User: The target is the magnesium transporter MgtE intracellular domain-containing protein from Geobacteraceae.

Target sequence: MRRMILTLALVFLAFNLSGTLRPWDPAVAAENPGGARVPANDAAALELKRQQLAEKEAALKAKEEALNRLSAQLDARVIELNAAKKGIEASLAAKKKQDDERYKKMIKIYKGLKAEQAGALLNKLDDKMVIEMLNQMDQKTAVKLIPFINQPRVLEWTRLNLGGK

Starting minibinder: SSHEEDADMIAFLEALIKLVKDHHPPDSSKRRRAINLLRRAKAIAEAEKKLPPEEKNGGAGRIITRMLRALIRVLESA

Predicted starting complex, target first:
Amino acid sequence: MRRMILTLALVFLAFNLSGTLRPWDPAVAAENPGGARVPANDAAALELKRQQLAEKEAALKAKEEALNRLSAQLDARVIELNAAKKGIEASLAAKKKQDDERYKKMIKIYKGLKAEQAGALLNKLDDKMVIEMLNQMDQKTAVKLIPFINQPRVLEWTRLNLGGK
Amino acid sequence: SSHEEDADMIAFLEALIKLVKDHHPPDSSKRRRAINLLRRAKAIAEAEKKLPPEEKNGGAGRIITRMLRALIRVLESA
């Protein structure tokens, strides 16, 4: 809806900017004295209609300008929202990078332990953290730990690696 | 897939066998069913490992996947 209104407004503005003069200008319409005299009460009625038309044209132009200002304000808000979205995405990417580095350091420590000791420590961590560490380990390291990790966690990790339906 | 991936699958299945043995009583019907599934999956993985790489078609992987899903159902059953 708003894009159609903006499109129509741009077409209308481009048409007026092309320099084509239109006889909608009241001064141009008033320049045709024609040689024919208009009766006195017809002349007054015509003058009232000219004033009413000029007022409606001014009101429409004011509404068009108000809509153009509102459209510009909305466009500025869209730019601001897109900038905020990009800032949030960058923060999430930085957080993910920091978490991945922390997981790498934890994995390195656990690789230096006996598999039984590493499994016992992993069983004290929450399920999401254990699954993420198993996913980031090379398969040879993860396989050595499997017998020492709680069975429900190993089954959940296996299920996730098999994929969904 | 490489020979390393086939060896990794066999090692994974062996680790699951050890997990099941360590977490279930020797006389458990659940343990026997789980070990049976895992031994059959391991045999399929070993048979595929013996194939030349150009003859591997992924069918063994599909069968092993179904057997692992069945294993999960067995181990999670009441």
């Amino acid at each position: 809806m708003r894009r159609m209104i903006l499109t129509l407004a741009l077409v209308f503005l481009a048409f007026n900017l092309s320099g084509t003069l239109r006889p909608w200008d009241p001064a141009v319409a008033a320049e045709n004295p024609g040689g024919a005299r208009v009766p006195a009460n017809d002349a007054a009625a015509l003058e009232l209609k000219r004033q009413q038309l000029a007022e409606k044209e001014a009101a429409l132009k004011a509404k068009e300008e108000a809509l153009n200002r509102l459209s510009a304000q909305l466009d500025a808000r869209v730019i601001e929202l897109n900038a905020a979205k990009k800032g949030i995405e960058a923060s999430l990417a930085a957080k993910k990078k920091q978490d991945d580095e922390r997981y790498k350091k934890m994995i390195k420590i656990y690789k230096g332990l006996k598999a039984e000791q590493a499994g016992a420590l992993l069983n004290k961590l929450d399920d999401k953290m254990v699954i993420e560490m198993l996913n980031q380990m090379d398969q040879k390291t993860a396989v050595k730990l499997i017998p020492f990790i709680n069975q429900p966690r190993v089954l959940e990790w296996t299920r996730l690696n098999l994929g969904g339906k | 897939s490489s020979h390393e991936e086939d060896a990794d699958m066999i090692a994974f299945l062996e680790a699951l066998i050890k997990l099941v043995k360590d977490h279930h009583p020797p006389d458990s019907s659940k343990r026997r069913r789980a070990i049976n599934l895992l031994r059959r999956a391991k045999a399929i993985a070993e048979a595929e490992k013996k194939l030349p790489p150009e003859e591997k078609n992924g069918g063994a992987g599909r069968i092993i996947t179904r057997m692992l899903r069945a294993l999960i159902r067995v181990l999670e059953s009441a």

Model: All structures and outcomes here are computed predictions, untested by experiment.

User: What does the binder replacement D22K do as a first step?

Model: The modelled interaction gets much stronger, and this variant becomes the template, the design that edits build on. On helix 1, D22 only grazes target P147, while lysine grazes F148 as well. Elsewhere, binder L75 and E76 gain contact with target Q151 and L155, respectively, and binder F12 loses target V143. The benefit may come from this wider settling.

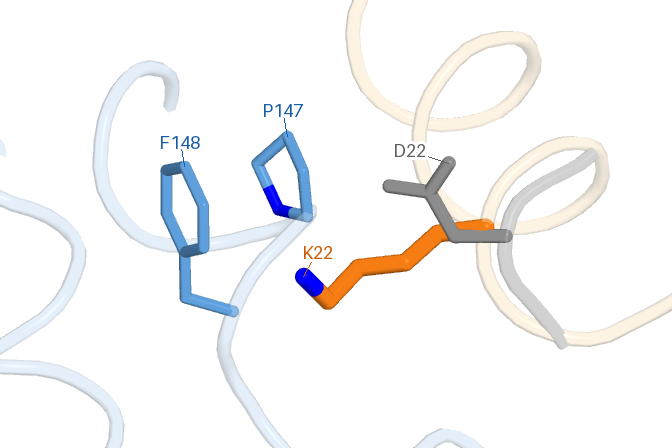
D22K near target P147 and F148, with the old side chain gray, the new one orange and target residues blue. Each close-up shows one of several predicted models, with close polar atoms joined by dashes; a bond that most other predictions lack is treated as absent in the text.

User: What about L16K/L68S?

Model: It is predicted to bind far worse. In the template, L16 on helix 1 brushes target I146 and V154, and L68 on helix 3 rests against target L162. The variant cannot be placed reliably, plausibly because polar side chains suit these hydrophobic neighbours poorly.

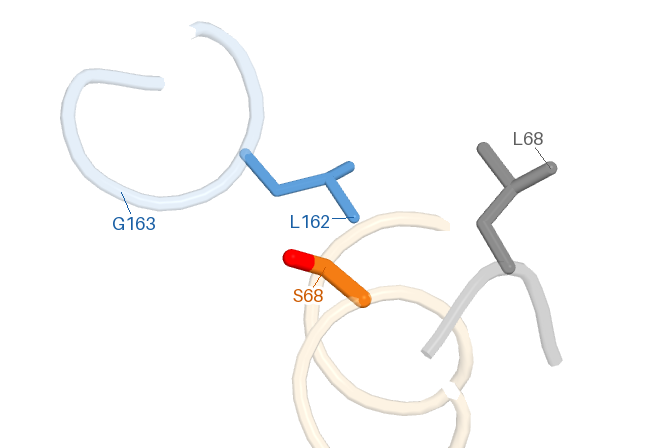
L68S overlaid on the template's pose, with target L162 and G163.

User: And D8I/K22A?

Model: Predicted binding is about the same, so the template stays. On helix 1, I8 keeps touching target Q139 but loses the backbone hydrogen bond to it. A22 skims target P147 without reaching F148, and binder F12 regains target V143. Gains and losses may cancel.

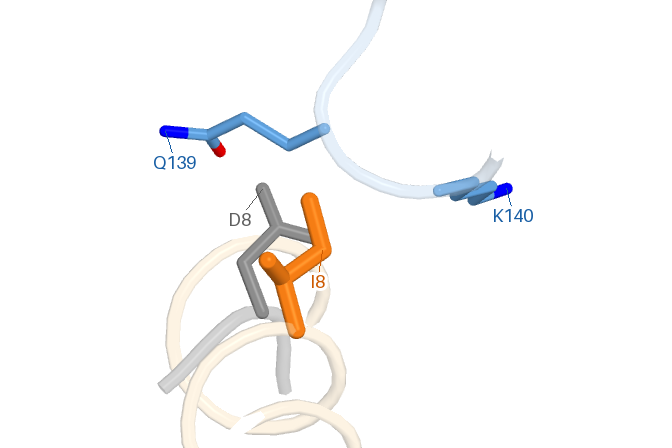
D8I beside target Q139 and K140.

User: How does M9Q/L68I/E76V fare?

Model: The modelled interaction gets much weaker, with no dependable bound arrangement. M9 has no consistent target contact, but L68 meets target L162, and E76 on helix 3 touches target L155 and forms a salt bridge with R159. Losing that bridge or reshaping position 68 could be responsible.

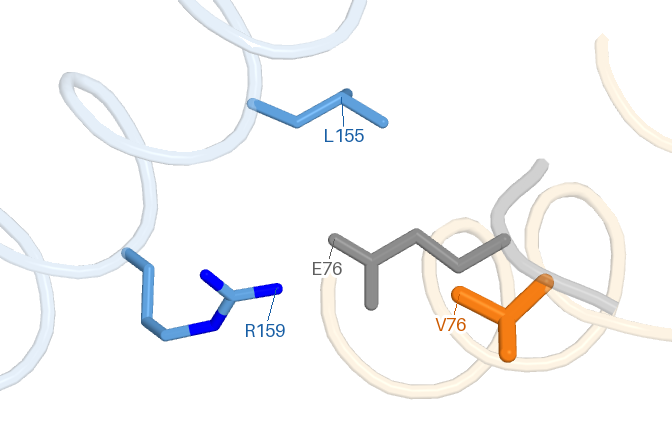
E76V overlaid on the template's pose, with target L155 and R159.

User: What happens with D8I/G61K?

Model: This pair is predicted to bind better and becomes the template. Again I8 lies against target Q139 without the hydrogen bond, and binder F12 recovers target V143. Position 61 on helix 3 has no lasting target contact as either residue. Lysine may steady the helix better than glycine, but neither replacement is tested alone.

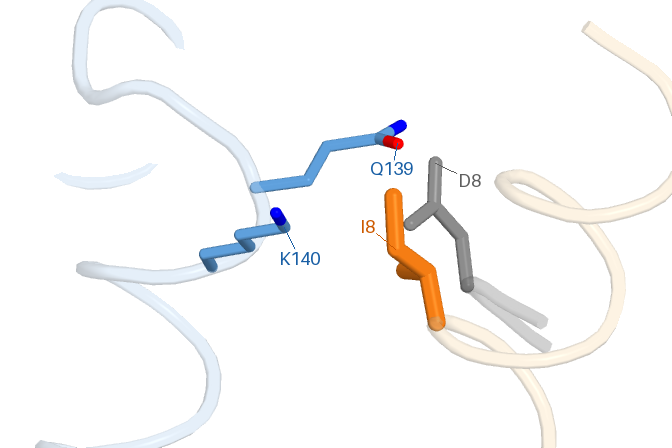
D8I with target Q139 and K140.

User: Suppose the step is T65K/I72K.

Model: Predicted binding is far worse, and the binder's placement becomes uncertain. On helix 3, T65 sits against target L162, and I72 against target T158 and R159. Lysines probably disrupt that fit while bringing positive charge close to the arginine.

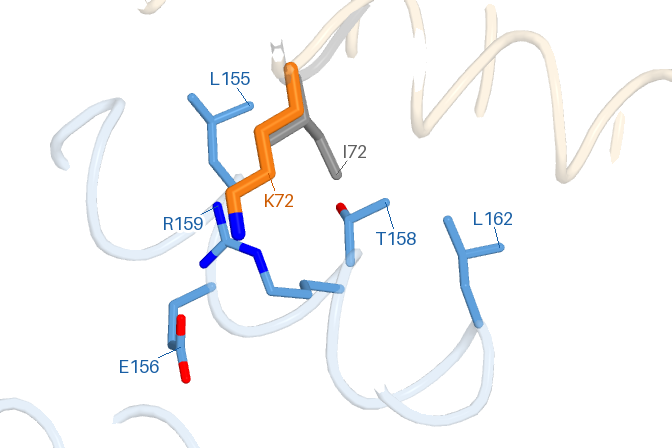
I72K overlaid on the template's pose, with target L155, T158, R159 and L162.

User: What comes of I8L/A11Q/L68S?

Model: A much weaker modelled interaction, with no trustworthy pose. The template's I8 contacts target Q139, A11 lightly touches V143, and L68 meets L162. L68S also appears in an earlier large loss, which casts suspicion on removing that hydrophobic contact without isolating it.

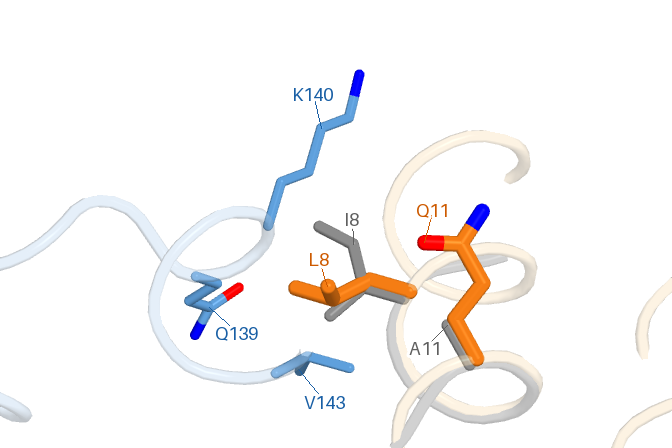
I8L/A11Q overlaid on the template's pose, with target Q139, K140 and V143.

User: And L16G alone?

Model: It is predicted to bind worse. L16 only brushes target I146 and V154, and glycine keeps just the faint I146 contact. So small a difference explains little; glycine may also loosen helix 1 or the binder's core.

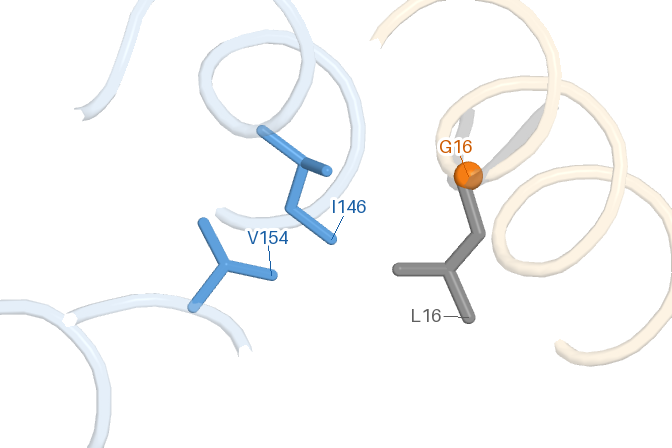
L16G near target I146 and V154.

User: What does T65I/M67L do?

Model: The modelled interaction is essentially unchanged, and neither replacement is kept. Isoleucine rests on target L162 as threonine does, while position 67, also on helix 3, makes no regular target contact either way. Extra hydrophobicity at 65 seems to add little.

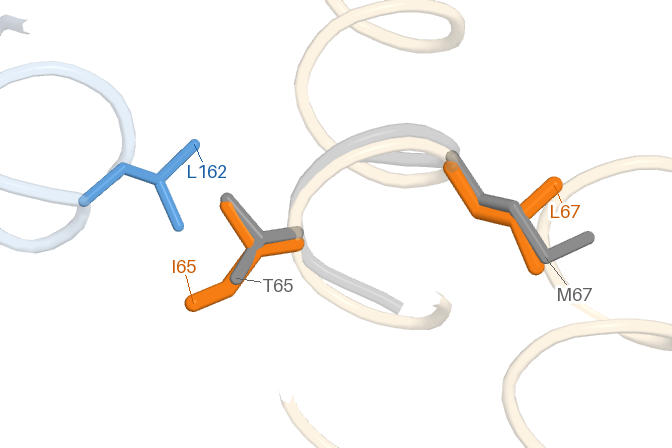
T65I/M67L with target L162.

User: How about H23L/H24L?

Model: That variant is predicted to bind far worse and has no reliable placement. H23, ending helix 1, leans on target Q151, and H24 in the following loop hydrogen-bonds to it. Leucine side chains cannot hydrogen-bond, so they likely make poor partners for this glutamine.

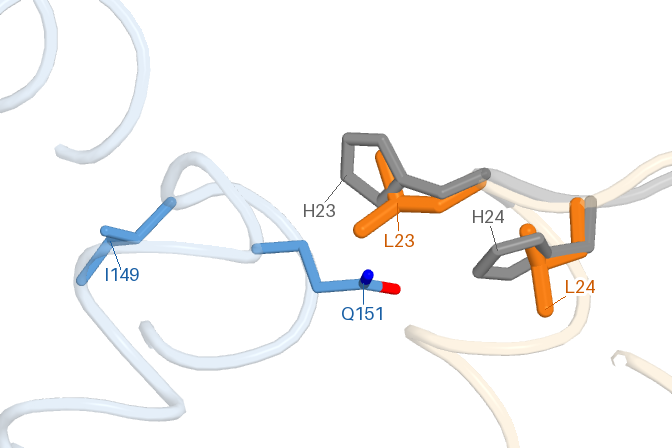
H23L/H24L overlaid on the template's pose, with target I149 and Q151.

User: What is the result of E4D/H23N/E76R?

Model: The modelled interaction gets stronger, and all three replacements enter the template. On helix 1, D4 gives up a marginal contact with target K140, and N23 stays against target Q151. R76 exchanges the salt bridge with target R159 for one with E156 and lies along L155, although the like-charged R159 remains close. Those new contacts may outweigh the repulsion, but the gain belongs to the set.

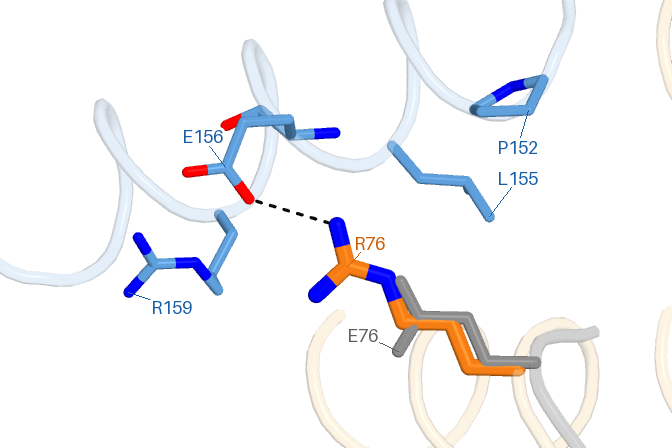
E76R among target P152, L155, E156 and R159.

User: And F12E?

Model: Predicted binding gets far worse, leaving no credible pose. From helix 1, F12 presses against target V143, I146 and T158. Glutamate would put a charge on this largely nonpolar patch, where shedding its water is probably costly.

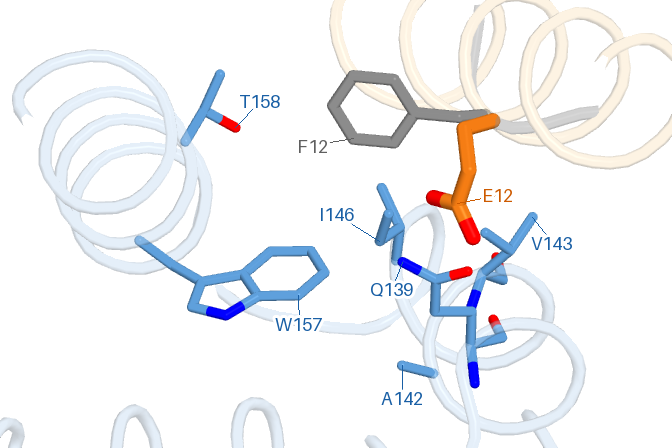
F12E overlaid on the template's pose, with target V143, I146, W157 and T158.

User: How does A15S/L68Q compare?

Model: The modelled interaction is much weaker, and the bound arrangement is unresolved. A15 on helix 1 nestles against target I146 and P147, and L68 against target L162. Both replacements bring polar groups to hydrophobic contacts, so either could contribute.

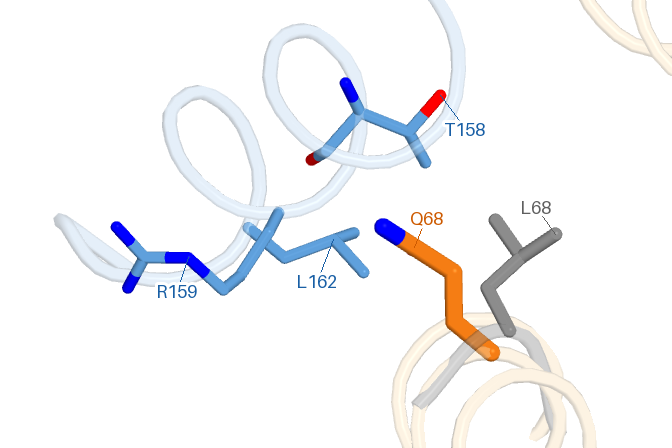
L68Q overlaid on the template's pose, with target T158, R159 and L162.

User: What about A15T/L75F?

Model: It is predicted to bind far worse, with no secure placement. Threonine adds a branch where alanine fits against target I146 and P147, and phenylalanine adds bulk where L75 on helix 3 meets target L155. Crowding at either site is plausible.

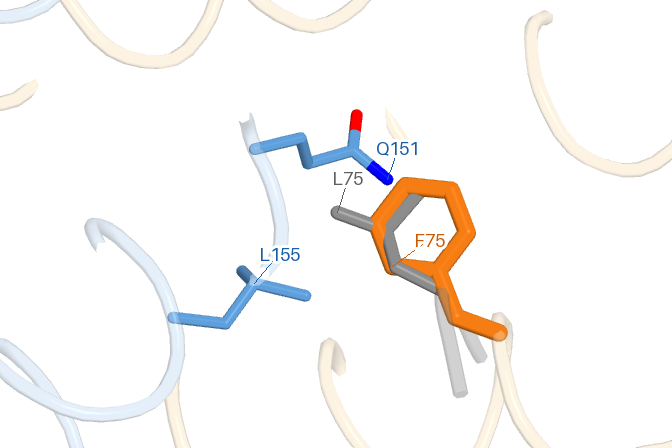
L75F overlaid on the template's pose, with target Q151 and L155.

User: And A15L by itself?

Model: The modelled interaction gets much weaker, again without a dependable pose. Leucine is nonpolar like alanine, so the likely problem is size: there seems to be little room beside target I146 and P147. That also fits the serine and threonine variants, though they carry other replacements.

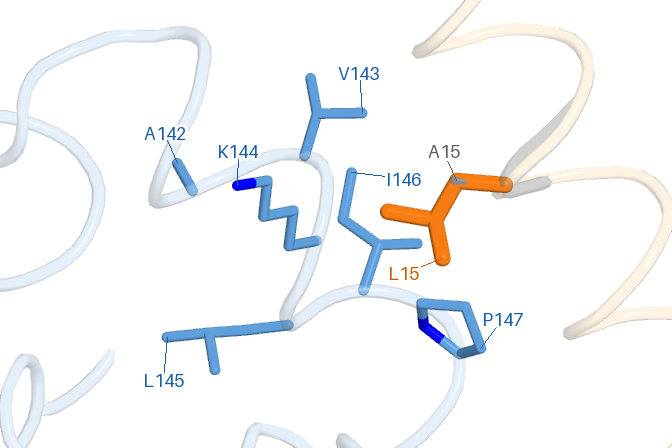
A15L overlaid on the template's pose, with target V143, I146 and P147.

User: Which design comes out best overall?

Model: The template carrying E4D/D8I/D22K/H23N/G61K/E76R, which is predicted to bind far better than the start and has a confidently modelled interface.

Its sequence: SSHDEDAIMIAFLEALIKLVKKNHPPDSSKRRRAINLLRRAKAIAEAEKKLPPEEKNGGAKRIITRMLRALIRVLRSA

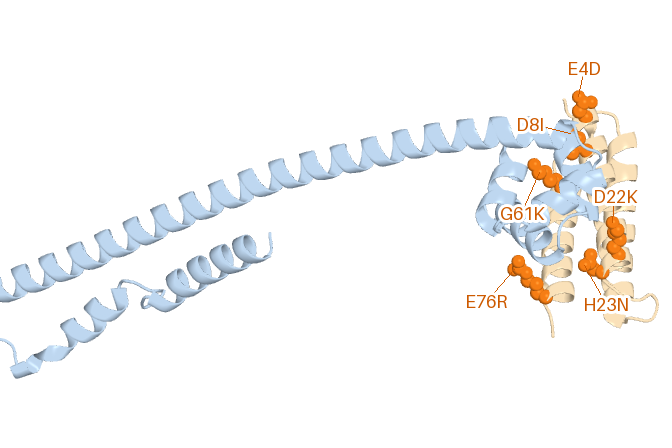
The whole final complex, with the target pale blue, the binder pale orange and side chains that differ from the start as orange spheres.

User: What does this target want from a binder?

Model: The predictions favor two helices presenting a hydrophobic face with polar edges. On binder helix 1, that means a large nonpolar F12 against target V143, I146 and T158, and a small A15 against I146 and P147. Leucine is preferred to glycine at 16. Binder L19, never varied, contacts target I146, P147, Q151 and V154. On helix 3, the favored design keeps aliphatic L68, I72 and L75 along target L162, T158, R159 and L155, though the evidence there comes from combined replacements.

At the edges, the predictions favor lysine over aspartate at binder position 22, which in the final model hydrogen-bonds to the backbone of target P147. They also appear to favor polar residues at 23 and 24 beside target Q151, and a salt-bridging residue at 76. They argue against charge at 12, bulk at 15 and, less directly, polar replacements along the hydrophobic face of helix 3.